# A nanobody against a Paracoccus sensory transduction regulator

The target is a sensory transduction regulator from Paracoccus, possibly a single domain of the full protein. Its binding site lies mainly on beta strands, where hydrophobic residues mix with polar ones, and extends into loops carrying charged side chains and glutamines.

Target sequence: MAQLDHRIQADETHPIDIAEAVALRRGWEFQRMADDQIAVTIRGQWRDHALTLAWSGRDEMLRLICCFDLDPPEARMPALYQLLNLVNDEVWDGSFAFWPQQRVMVWRYGLVLSGQALAEDGQIDCMIRSAVENCERFHPSFQSACRGGEPEAALALALPVALARAA

Starting nanobody: EVQLVESGGGLVQPGGSLRLSCAASDYISSFFWIGWYRQAPGKGREFVAAIILNIKTEYADSVKGRFTISRDNSKNTVYLQMNSLRAEDTAVYYCAANDIEGSTYLYWGQGTQVTVSS

The two are predicted to dock like this:
């Protein structure tokens, strides 16, 4: 049961306002796209990662999408989909999907704030960093699958979590 | 359901310019990926340009330097500015988007014809 918290007053901050404050505190490059949307760029070891957080008032959910382009040959699509299943079995804080028409791999996570739950800066900080860390962790696996690697061997190329966080 | 309506197509001389518009029936800020494809007669649909969630834009090699994609969230509209048009740019241009709800499904407009000829 949540404690009574005198800080839950009428000054509630919109989740995207909190995300902007997190980006400022972390020194991440960002652009406020709308009242309900912010784009953030975070330097990784492999690349700069672009991600967007968007608030869905209808679903009371703060959504995060992080993506990178991936151009698998058509013949490699079955191996890529098999690898996606193996990779997604390794993660709890989001999931990967490949969007074949757009030729992008996407990482998605939704923070449910229904029931008048309040977003906290630590939650938003964590979901942002986790997106970058997982993209860093598994991009070698995805590249290997595109280049002919078998899915289980490609999974073994994933970076250790500690190395992905150092990024 | 999202509806996308393209406009701004027409007949233009080689070297000319056109600006295509794509008006969305829903909040454009909900789209993770929004862009343009084109299809010439008897050919497959080909990627032209897209805006990906932040300021990142992607272009087909064949249009880099000549086409610019942009959006105006206050008008719920995405634009494709096409400069230095060539005969091979003749096609039906389609606006396409998916939403941030994460479906791989693209919503497609009905298309607008661009014809580049003397």
């Amino acid at each position: 049961m949540a404690q009574l918290d005198h800080r839950i007053q009428a000054d509630e901050t919109h989740p995207i306002d909190i995300a902007e404050a997190v980006a400022l505190r972390r020194g991440w490059e960002f652009q406020r796209m709308a009242d309900d949307q912010i784009a953030v760029t975070i330097r990784g070891q492999w690349r700069d990662h672009a991600l967007t957080l968007a608030w869905s008032g209808r679903d009371e959910m703060l959504r995060l999408i992080c993506c990178f382009d991936l151009d698998p040959p058509e013949a490699r699509m079955p191996a890529l989909y098999q690898l996606l299943n193996l990779v997604n079995d390794e993660v709890w804080d989001g999931s990967f999907a490949f969007w074949p028409q757009q030729r992008v791999m996407v990482w998605r996570y939704g923070l449910v704030l229904s029931g008048q739950a309040l977003a906290e800066d630590g939650q938003i900080d964590c979901m942002i960093r986790s997106a970058v860390e997982n993209c860093e962790r598994f991009h070698p696996s995805f590249q290997s699958a595109c280049r002919g690697g078998e899915p289980e061997a490609a999974l073994a190329l994933a970076l250790p979590v500690a190395l992905a966080r150092a990024a | 359901e999202v509806q996308l309506v393209e406009s701004g197509g027409g007949l233009v001389q080689p070297g000319g310019s056109l600006r295509l518009s794509c008006a969305a029936s829903d909040y454009i800020s909900s789209f993770f990926w929004i862009g343009w494809y084109r299809q010439a007669p008897g050919k497959g649909r080909e990627f032209v340009a897209a805006i990906i969630l932040n300021i990142k834009t992607e272009y087909a090699d064949s249009v880099k330097g000549r086409f610019t994609i942009s959006r105006d969230n206050s008008k719920n509209t995405v634009y494709l500015q096409m400069n230095s048009l060539r005969a091979e740019d003749t096609a039906v241009y389609y606006c396409a988007a998916n939403d941030i709800e994460g479906s791989t499904y693209l919503y497609w407009g009905q298309g607008t014809q661009v014809t580049v000829s003397s």

All structures and outcomes here come from computation, and none has been measured. Numbering runs sequentially along each chain, without an antibody scheme. Residues belong to the nanobody unless marked as the target's. Each variant is compared with the working design, the best so far, which at first is the starting nanobody.

## Three binding loops across the strands

What happens with aspartate in place of Ser29 in CDR1, arginine in place of Leu53 in CDR2 and serine in place of Asp99 in CDR3? The variant scores far below the working design and has no reliable pose. Leu53 lies against the target's Thr52 and Ile65, a poor setting for a charge. Ser29 hydrogen-bonds through its backbone to the target's Gln37, while Asp99 has no steady partner.

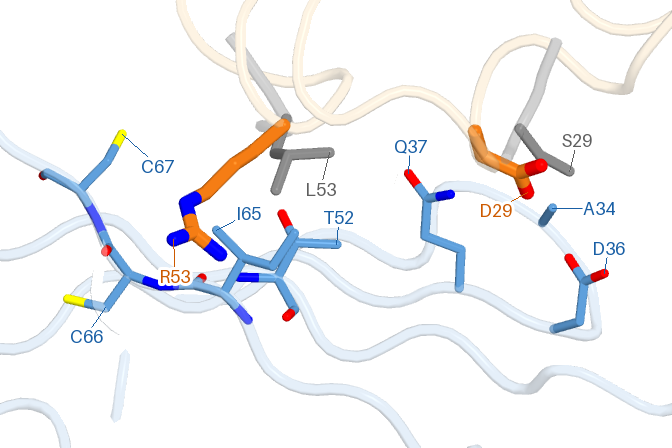
Arginine at 53 and aspartate at 29, laid onto the earlier pose near the target's Gln37, Thr52 and Ile65, with old side chains gray, new ones orange and target residues blue. Dashes in these pictures mark polar contacts in a single prediction; a bond that most other predictions lack is treated as absent in the text.

How does CDR3 take tyrosine in place of Asn98, serine in place of Ile100 and asparagine in place of Gly102? This variant underperforms badly in silico, with no dependable placement. In the working design, these positions meet the target's Trp99, its Ala54 and Arg63, and its Arg108, respectively. Serine gives up hydrophobic surface, and asparagine may restrict a backbone that hydrogen-bonds to that Arg108.

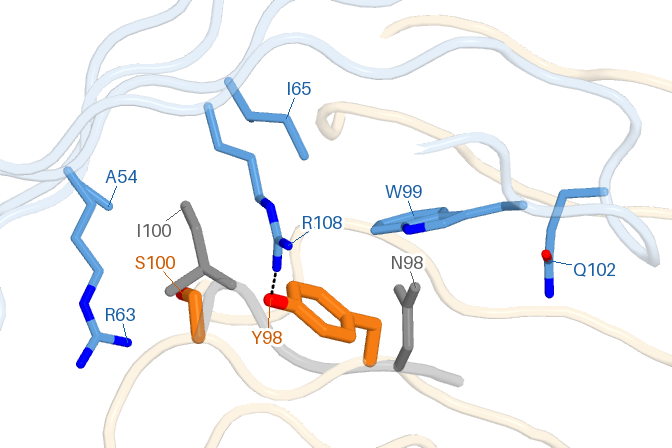
Serine at 100 and tyrosine at 98 near the target's Ala54, Arg63 and Trp99.

What about phenylalanine in place of Trp33 in CDR1, methionine in place of Glu58 in CDR2 and threonine in place of Ser103 in CDR3? The variant outperforms the starting nanobody in silico and becomes the working design, carrying all three changes forward. Glu58 had no steady contact, whereas methionine reaches the target's Val104, a plausible hydrophobic gain. Phe33 still meets the target's Gln102, and position 103 remains peripheral. Elsewhere, Ile100 gains the target's Thr52, Glu101 reaches its Arg63, and Thr104 forms a backbone hydrogen bond with its Gln102. No single change can claim the credit.

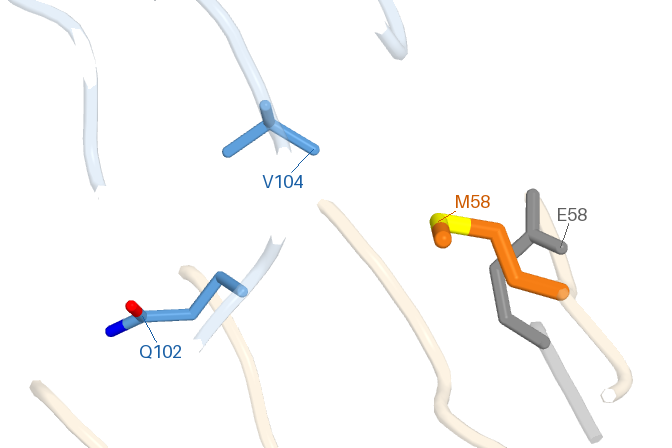
Methionine at 58 with the target's Gln102 and Val104.

## CDR1, CDR3 and the surface around the target's Trp99

What follows from arginine in place of Phe32, asparagine in place of Gly102 and methionine in place of Thr103? The combination is computed to be highly unfavorable, and its pose is uncertain. Phe32 covers the target's Ile65, Cys67, Trp99, Val104 and Val106, so arginine probably brings charge onto a nonpolar patch. The other two positions only graze the target's Trp99 and Arg108.

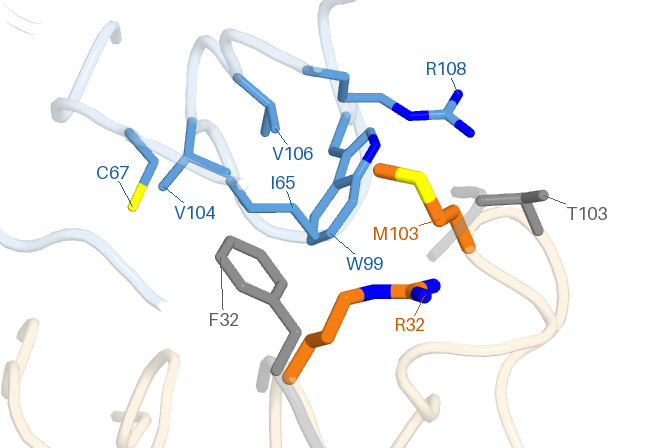
Arginine at 32 and methionine at 103 near the target's Ile65, Trp99 and Arg108.

How does the design fare with aspartate in place of Ser29, valine in place of Ile52 and isoleucine in place of Leu106? It scores far below the working design, without a trustworthy pose. Ser29 sits by the target's Met33 and Gln37, Ile52 skims its Cys67 and Val104, and Leu106 rests against its Gln101 and Gln102. The new charge at 29 is one suspect, though even the conservative changes alter side-chain shape.

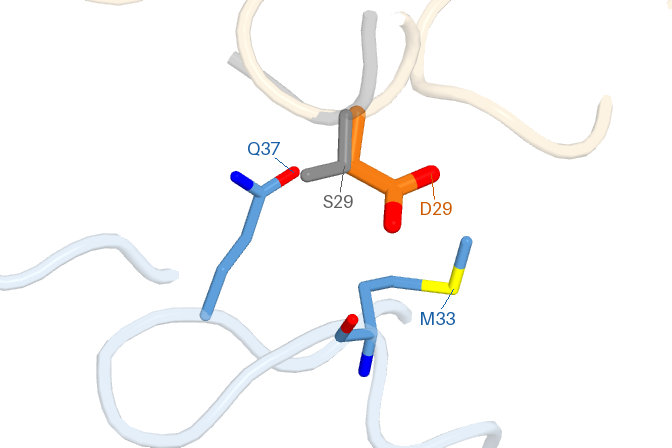
Aspartate at 29 with the target's Met33 and Gln37.

What comes of tryptophan in place of Phe33, leucine in place of Gly102 and serine in place of Thr104? The variant underperforms by a wide margin in silico and cannot be placed reliably. Phe33 and Thr104 both engage the target's Gln102, and Thr104 also meets its Trp99. Tryptophan already fitted at 33 in the starting nanobody, which shifts suspicion to CDR3, where leucine may crowd the space glycine leaves open.

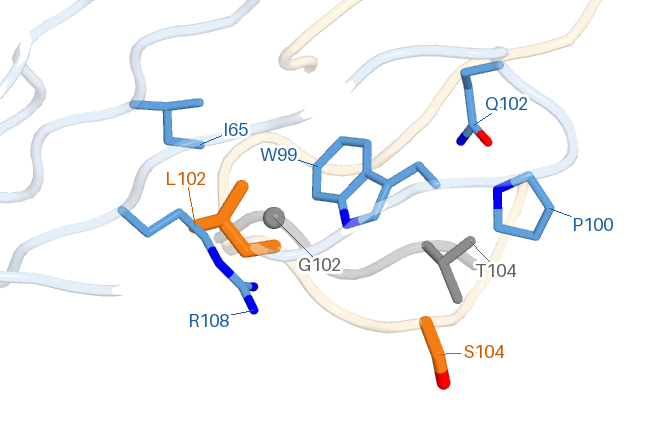
Leucine at 102 and serine at 104, laid onto the earlier pose near the target's Trp99, Gln102 and Arg108.

## Hydrophobic contacts along the strands

What is the effect of valine in place of Phe32, valine in place of Leu53 and tryptophan in place of Ile55 in CDR2? The variant scores about level with the working design, which stays. Both valines cover less: Val32 keeps the target's Ile65 and Trp99, and Val53 keeps its Ala50, Thr52 and Cys67 but loses the backbone hydrogen bond. Position 55 trades the target's Ala50 for its Val40 and Thr41 while retaining its Ala39. Glu101 gains a salt bridge to the target's Arg63, and Asn54 loses its hydrogen bond to the target's Gln37. Gains and losses may cancel.

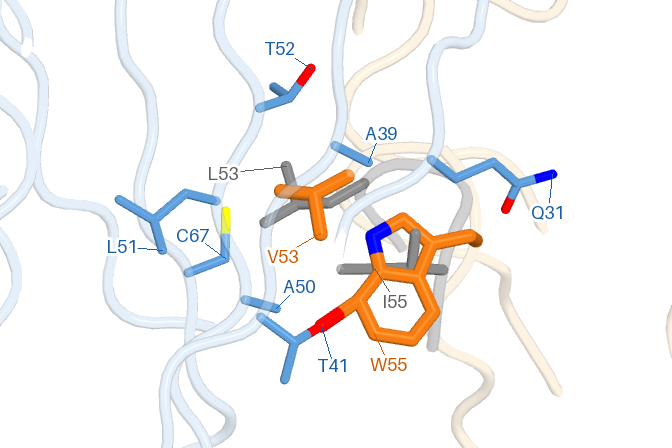
Valine at 53 and tryptophan at 55 with the target's Ala39, Thr41, Thr52 and Cys67.

And with threonine in place of Phe32, tyrosine in place of Asn98 and valine in place of Ile100? The result is computed to be strongly unfavorable, with no credible pose. Threonine resembles the tolerated valine but brings a hydroxyl to the nonpolar patch. Valine shortens a side chain lying against the target's Thr52, Ala54 and Ile65, while tyrosine may crowd its Trp99.

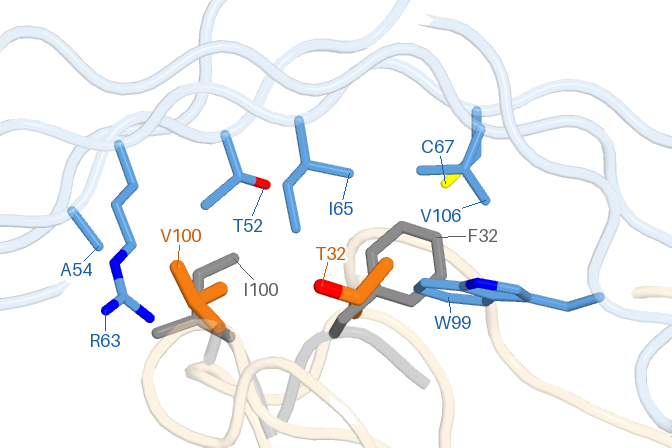
Valine at 100 and threonine at 32 near the target's Thr52, Ala54, Ile65 and Trp99.

Where do threonine in place of Ser29, tryptophan in place of Ile55 and lysine in place of Thr103 lead? The variant scores below the working design. Thr29 preserves serine's contacts, and Lys103 stays marginal. Trp55 now leaves the target's Ala39 for its Cys67, Phe68 and Asp69, keeping its Ala50. Glu101 again gains the salt bridge, but Leu53 loses the target's Leu51 and Asn54 loses its hydrogen bond. That bond disappears in both Trp55 variants, suggesting the large ring disturbs CDR2.

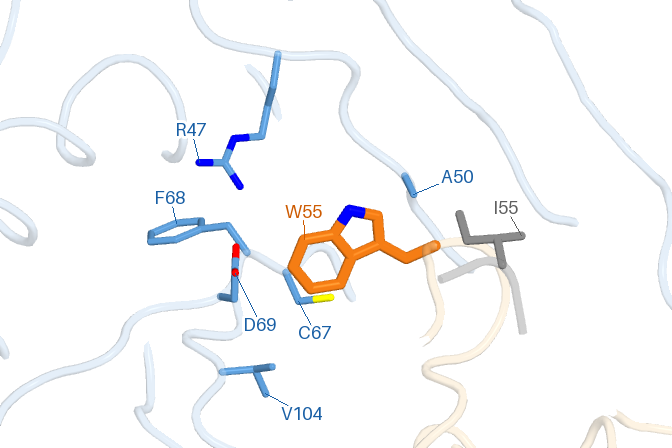
Tryptophan at 55 near the target's Ala50, Cys67, Phe68 and Asp69, with the old binder laid onto the new pose.

What results from arginine in place of Leu53, asparagine in place of Lys56 and valine in place of Ile100? In silico the variant underperforms severely, and no pose is convincing. Lys56 has no steady contact to lose, but Leu53 spans the target's Ala50, Leu51, Thr52, Ile65 and Cys67. Charge there, perhaps compounded by less hydrophobic surface at 100, is a likely cause.

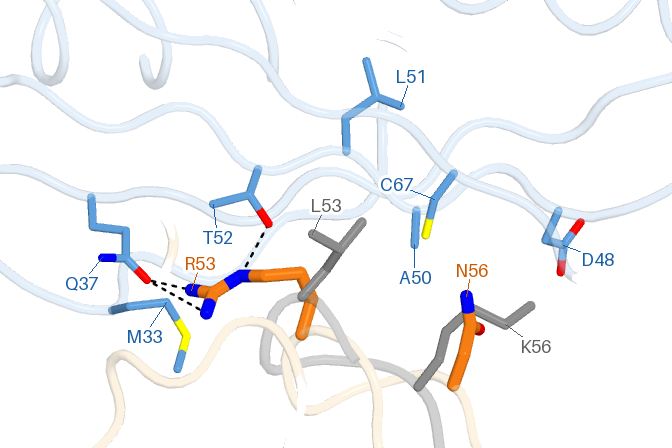
Arginine at 53 and asparagine at 56 near the target's Ala50, Leu51, Thr52 and Cys67.

## Polar neighbors of the hydrophobic patch

How do valine in place of Phe32, arginine in place of Asn54 and aspartate in place of Asn98 combine? They score far below the working design and leave the pose unresolved. Val32 was tolerated earlier in different company, so attention falls on the new charges. Asn54 touches the target's Met33 and hydrogen-bonds to its Gln37, a fit that long arginine may not reproduce. Asn98 borders the target's Trp99.

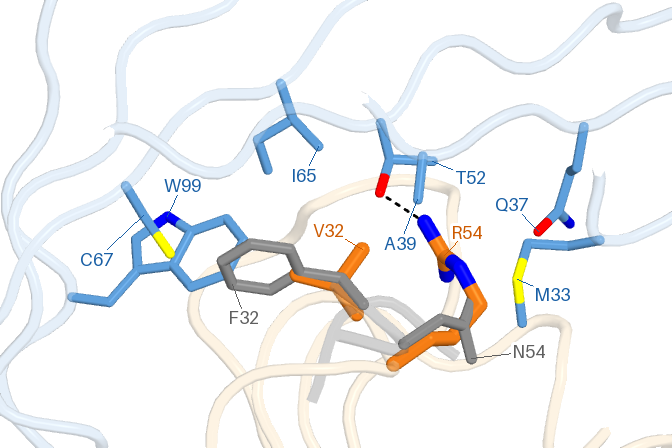
Arginine at 54 and valine at 32 near the target's Met33, Gln37, Ile65 and Trp99.

What of aspartate in place of Ser30, leucine in place of Phe33 and arginine in place of Leu106? This set is computed to be very unfavorable, with no settled pose. Ser30 only brushes the target's Gln37. Phe33 lies against its Gln102, and Leu106 against both Gln101 and Gln102. Glutamine can pack against rings and hydrocarbon side chains, and these changes may spoil that fit.

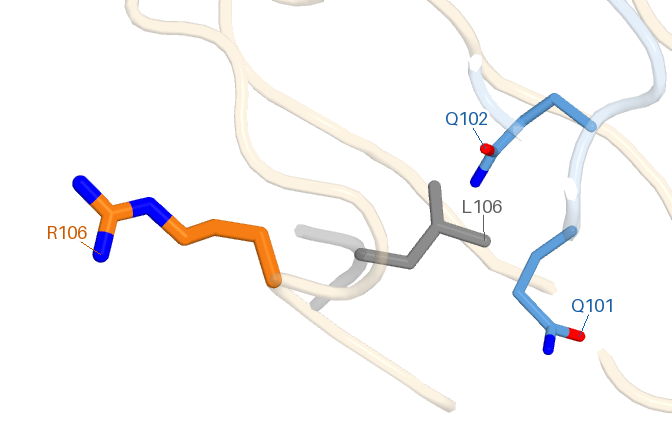
Arginine at 106 with the target's Gln101 and Gln102.

How does CDR3 respond to methionine in place of Asn98, tyrosine in place of Glu101 and glutamate in place of Thr103? The variant underperforms the working design in silico. Met98 still meets the target's Trp99. Tyr101 contacts the target's Ala54 and Ser56, hydrogen-bonds to its Asp36, and makes a backbone hydrogen bond with its Arg63. However, Glu103 finds no steady partner, and Thr104 loses its bond to the target's Gln102. That loss, or removing the negative charge beside the target's Arg63, may outweigh the new contacts.

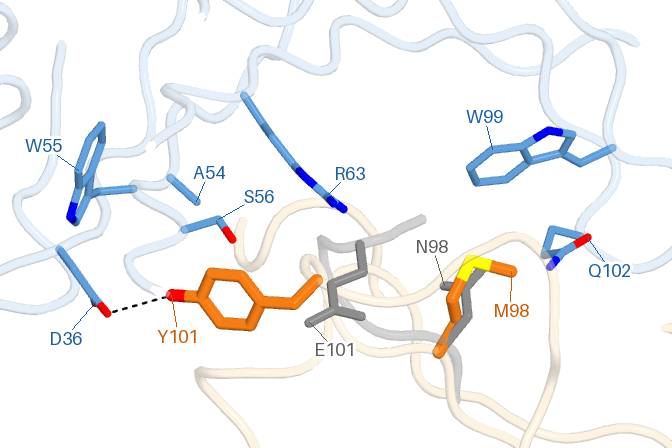
Tyrosine at 101 and methionine at 98 with the target's Asp36, Ala54, Arg63 and Trp99.

What happens in CDR2 with tyrosine in place of Leu53, isoleucine in place of Asn54 and histidine in place of Met58? The variant scores far lower than the working design and lacks a reliable placement. Tyrosine may be too large for leucine's seat on the strands. Isoleucine has no side-chain group to hydrogen-bond with the target's Gln37, and histidine is a more polar partner for its Val104.

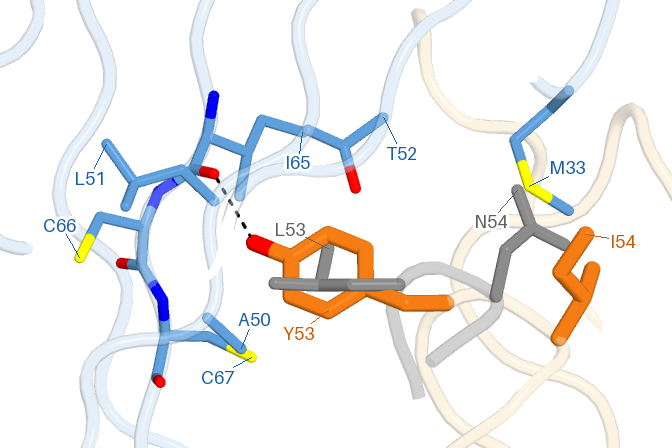
Tyrosine at 53 and isoleucine at 54 near the target's Met33, Thr52, Ile65 and Cys67.

What do arginine in place of Ser29, arginine in place of Ser30 and asparagine in place of Lys56 produce? The outcome is computed to be sharply unfavorable, and the pose is doubtful. Both serines lie by the target's Gln37, where adjacent arginines add considerable bulk and charge. With aspartate at 29 also appearing in poor variants, a small neutral residue seems the better fit.

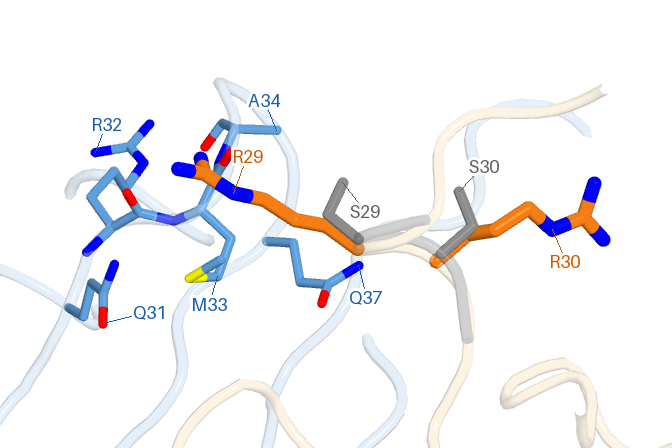
Arginines at 29 and 30, laid onto the earlier pose near the target's Arg32, Met33 and Gln37.

## The strands and the CDR3 backbone

How does the design take arginine in place of Leu53, alanine in place of Gly102 and isoleucine in place of Thr104? It underperforms heavily in silico, with no believable pose. Arginine again replaces a central hydrophobic contact, which could be explanation enough. Alanine may also constrain CDR3, and isoleucine adds bulk beside the target's Trp99 and Gln102.

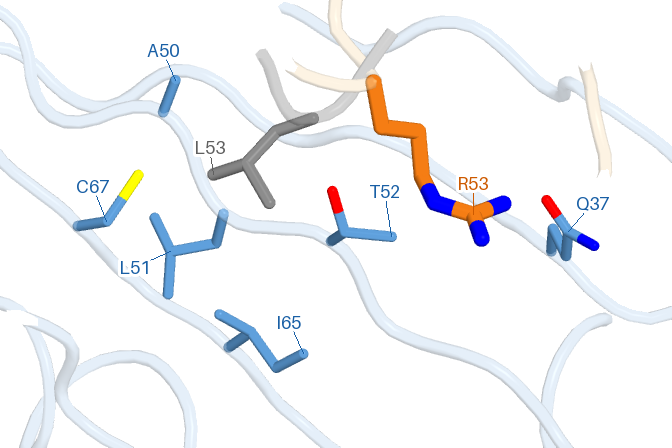
Arginine at 53 near the target's Ala50, Thr52, Ile65 and Cys67.

What follows from aspartate in place of Asn98, serine in place of Thr104 and arginine in place of Tyr105? The variant scores above the working design and replaces it, with all three changes kept. Ser104 retains the contact with the target's Trp99 and the backbone hydrogen bond to its Gln102. Asp98 loses touch with the target's Trp99, and position 105 has no steady contact before or after, so direct contacts do not explain the gain.

The loops may instead settle differently. Glu101 gains a salt bridge to the target's Arg63, Phe32 trades the target's Trp99 for its Ala54, Leu53 trades its Ala50 for its Cys66, and Ile100 leaves its Thr52. Asp98 and Ser104 each appeared in a poor variant earlier, which now casts more suspicion on their companions Arg54 and Leu102.

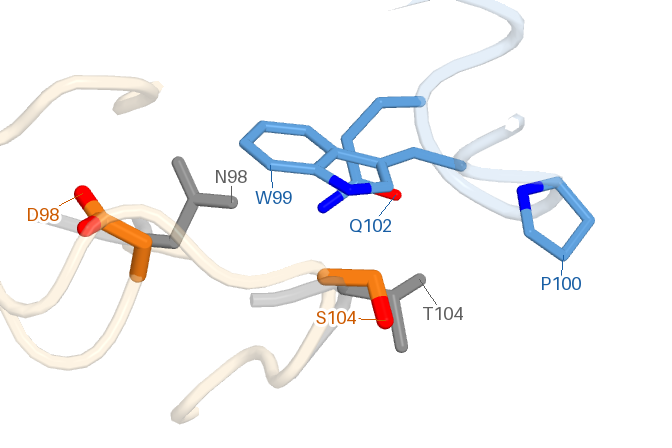
Serine at 104 and aspartate at 98 with the target's Trp99, Pro100 and Gln102.

## The complete interface

The best design overall carries Phe33, Met58, Asp98, Thr103, Ser104 and Arg105. It scores far above the starting nanobody, and its predicted interface is moderately confident.

Final nanobody: EVQLVESGGGLVQPGGSLRLSCAASDYISSFFFIGWYRQAPGKGREFVAAIILNIKTMYADSVKGRFTISRDNSKNTVYLQMNSLRAEDTAVYYCAADDIEGTSRLYWGQGTQVTVSS

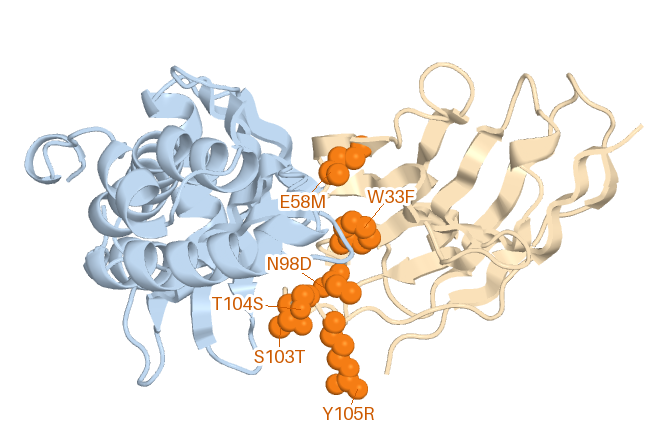
The whole final complex, with the target pale blue, the nanobody pale orange and side chains that differ from the start as orange spheres.

## What this target wants

The predictions favor hydrophobic side chains over the strands: Phe32 and Leu53 around the target's Thr52 and Ile65, Ile55 by its Ala39 and Ala50, and Met58 by its Val104. Valine appears tolerable at 32 and 53. Phe33 and Leu106 supply nonpolar surface against the target's loop glutamines.

Around that center, they favor small neutral Ser29 and hydrogen-bonding Asn54 at the target's Gln37, Lys56 paired with its Asp69, and framework Tyr37 bonded to the backbone of its Gln101. In CDR3, they favor acidic Glu101 between the target's Arg58 and Arg63, despite its nearby Asp59. Ile100, Gly102 and Ser104 make backbone hydrogen bonds with the target's Arg63, Arg108 and Gln102, respectively.

Because changes always came in groups, the cautions are inferences. The predictions disfavor charge at 29, polar or charged residues at 32 and 53, smaller side chains at 100, and replacing Asn54 or Gly102.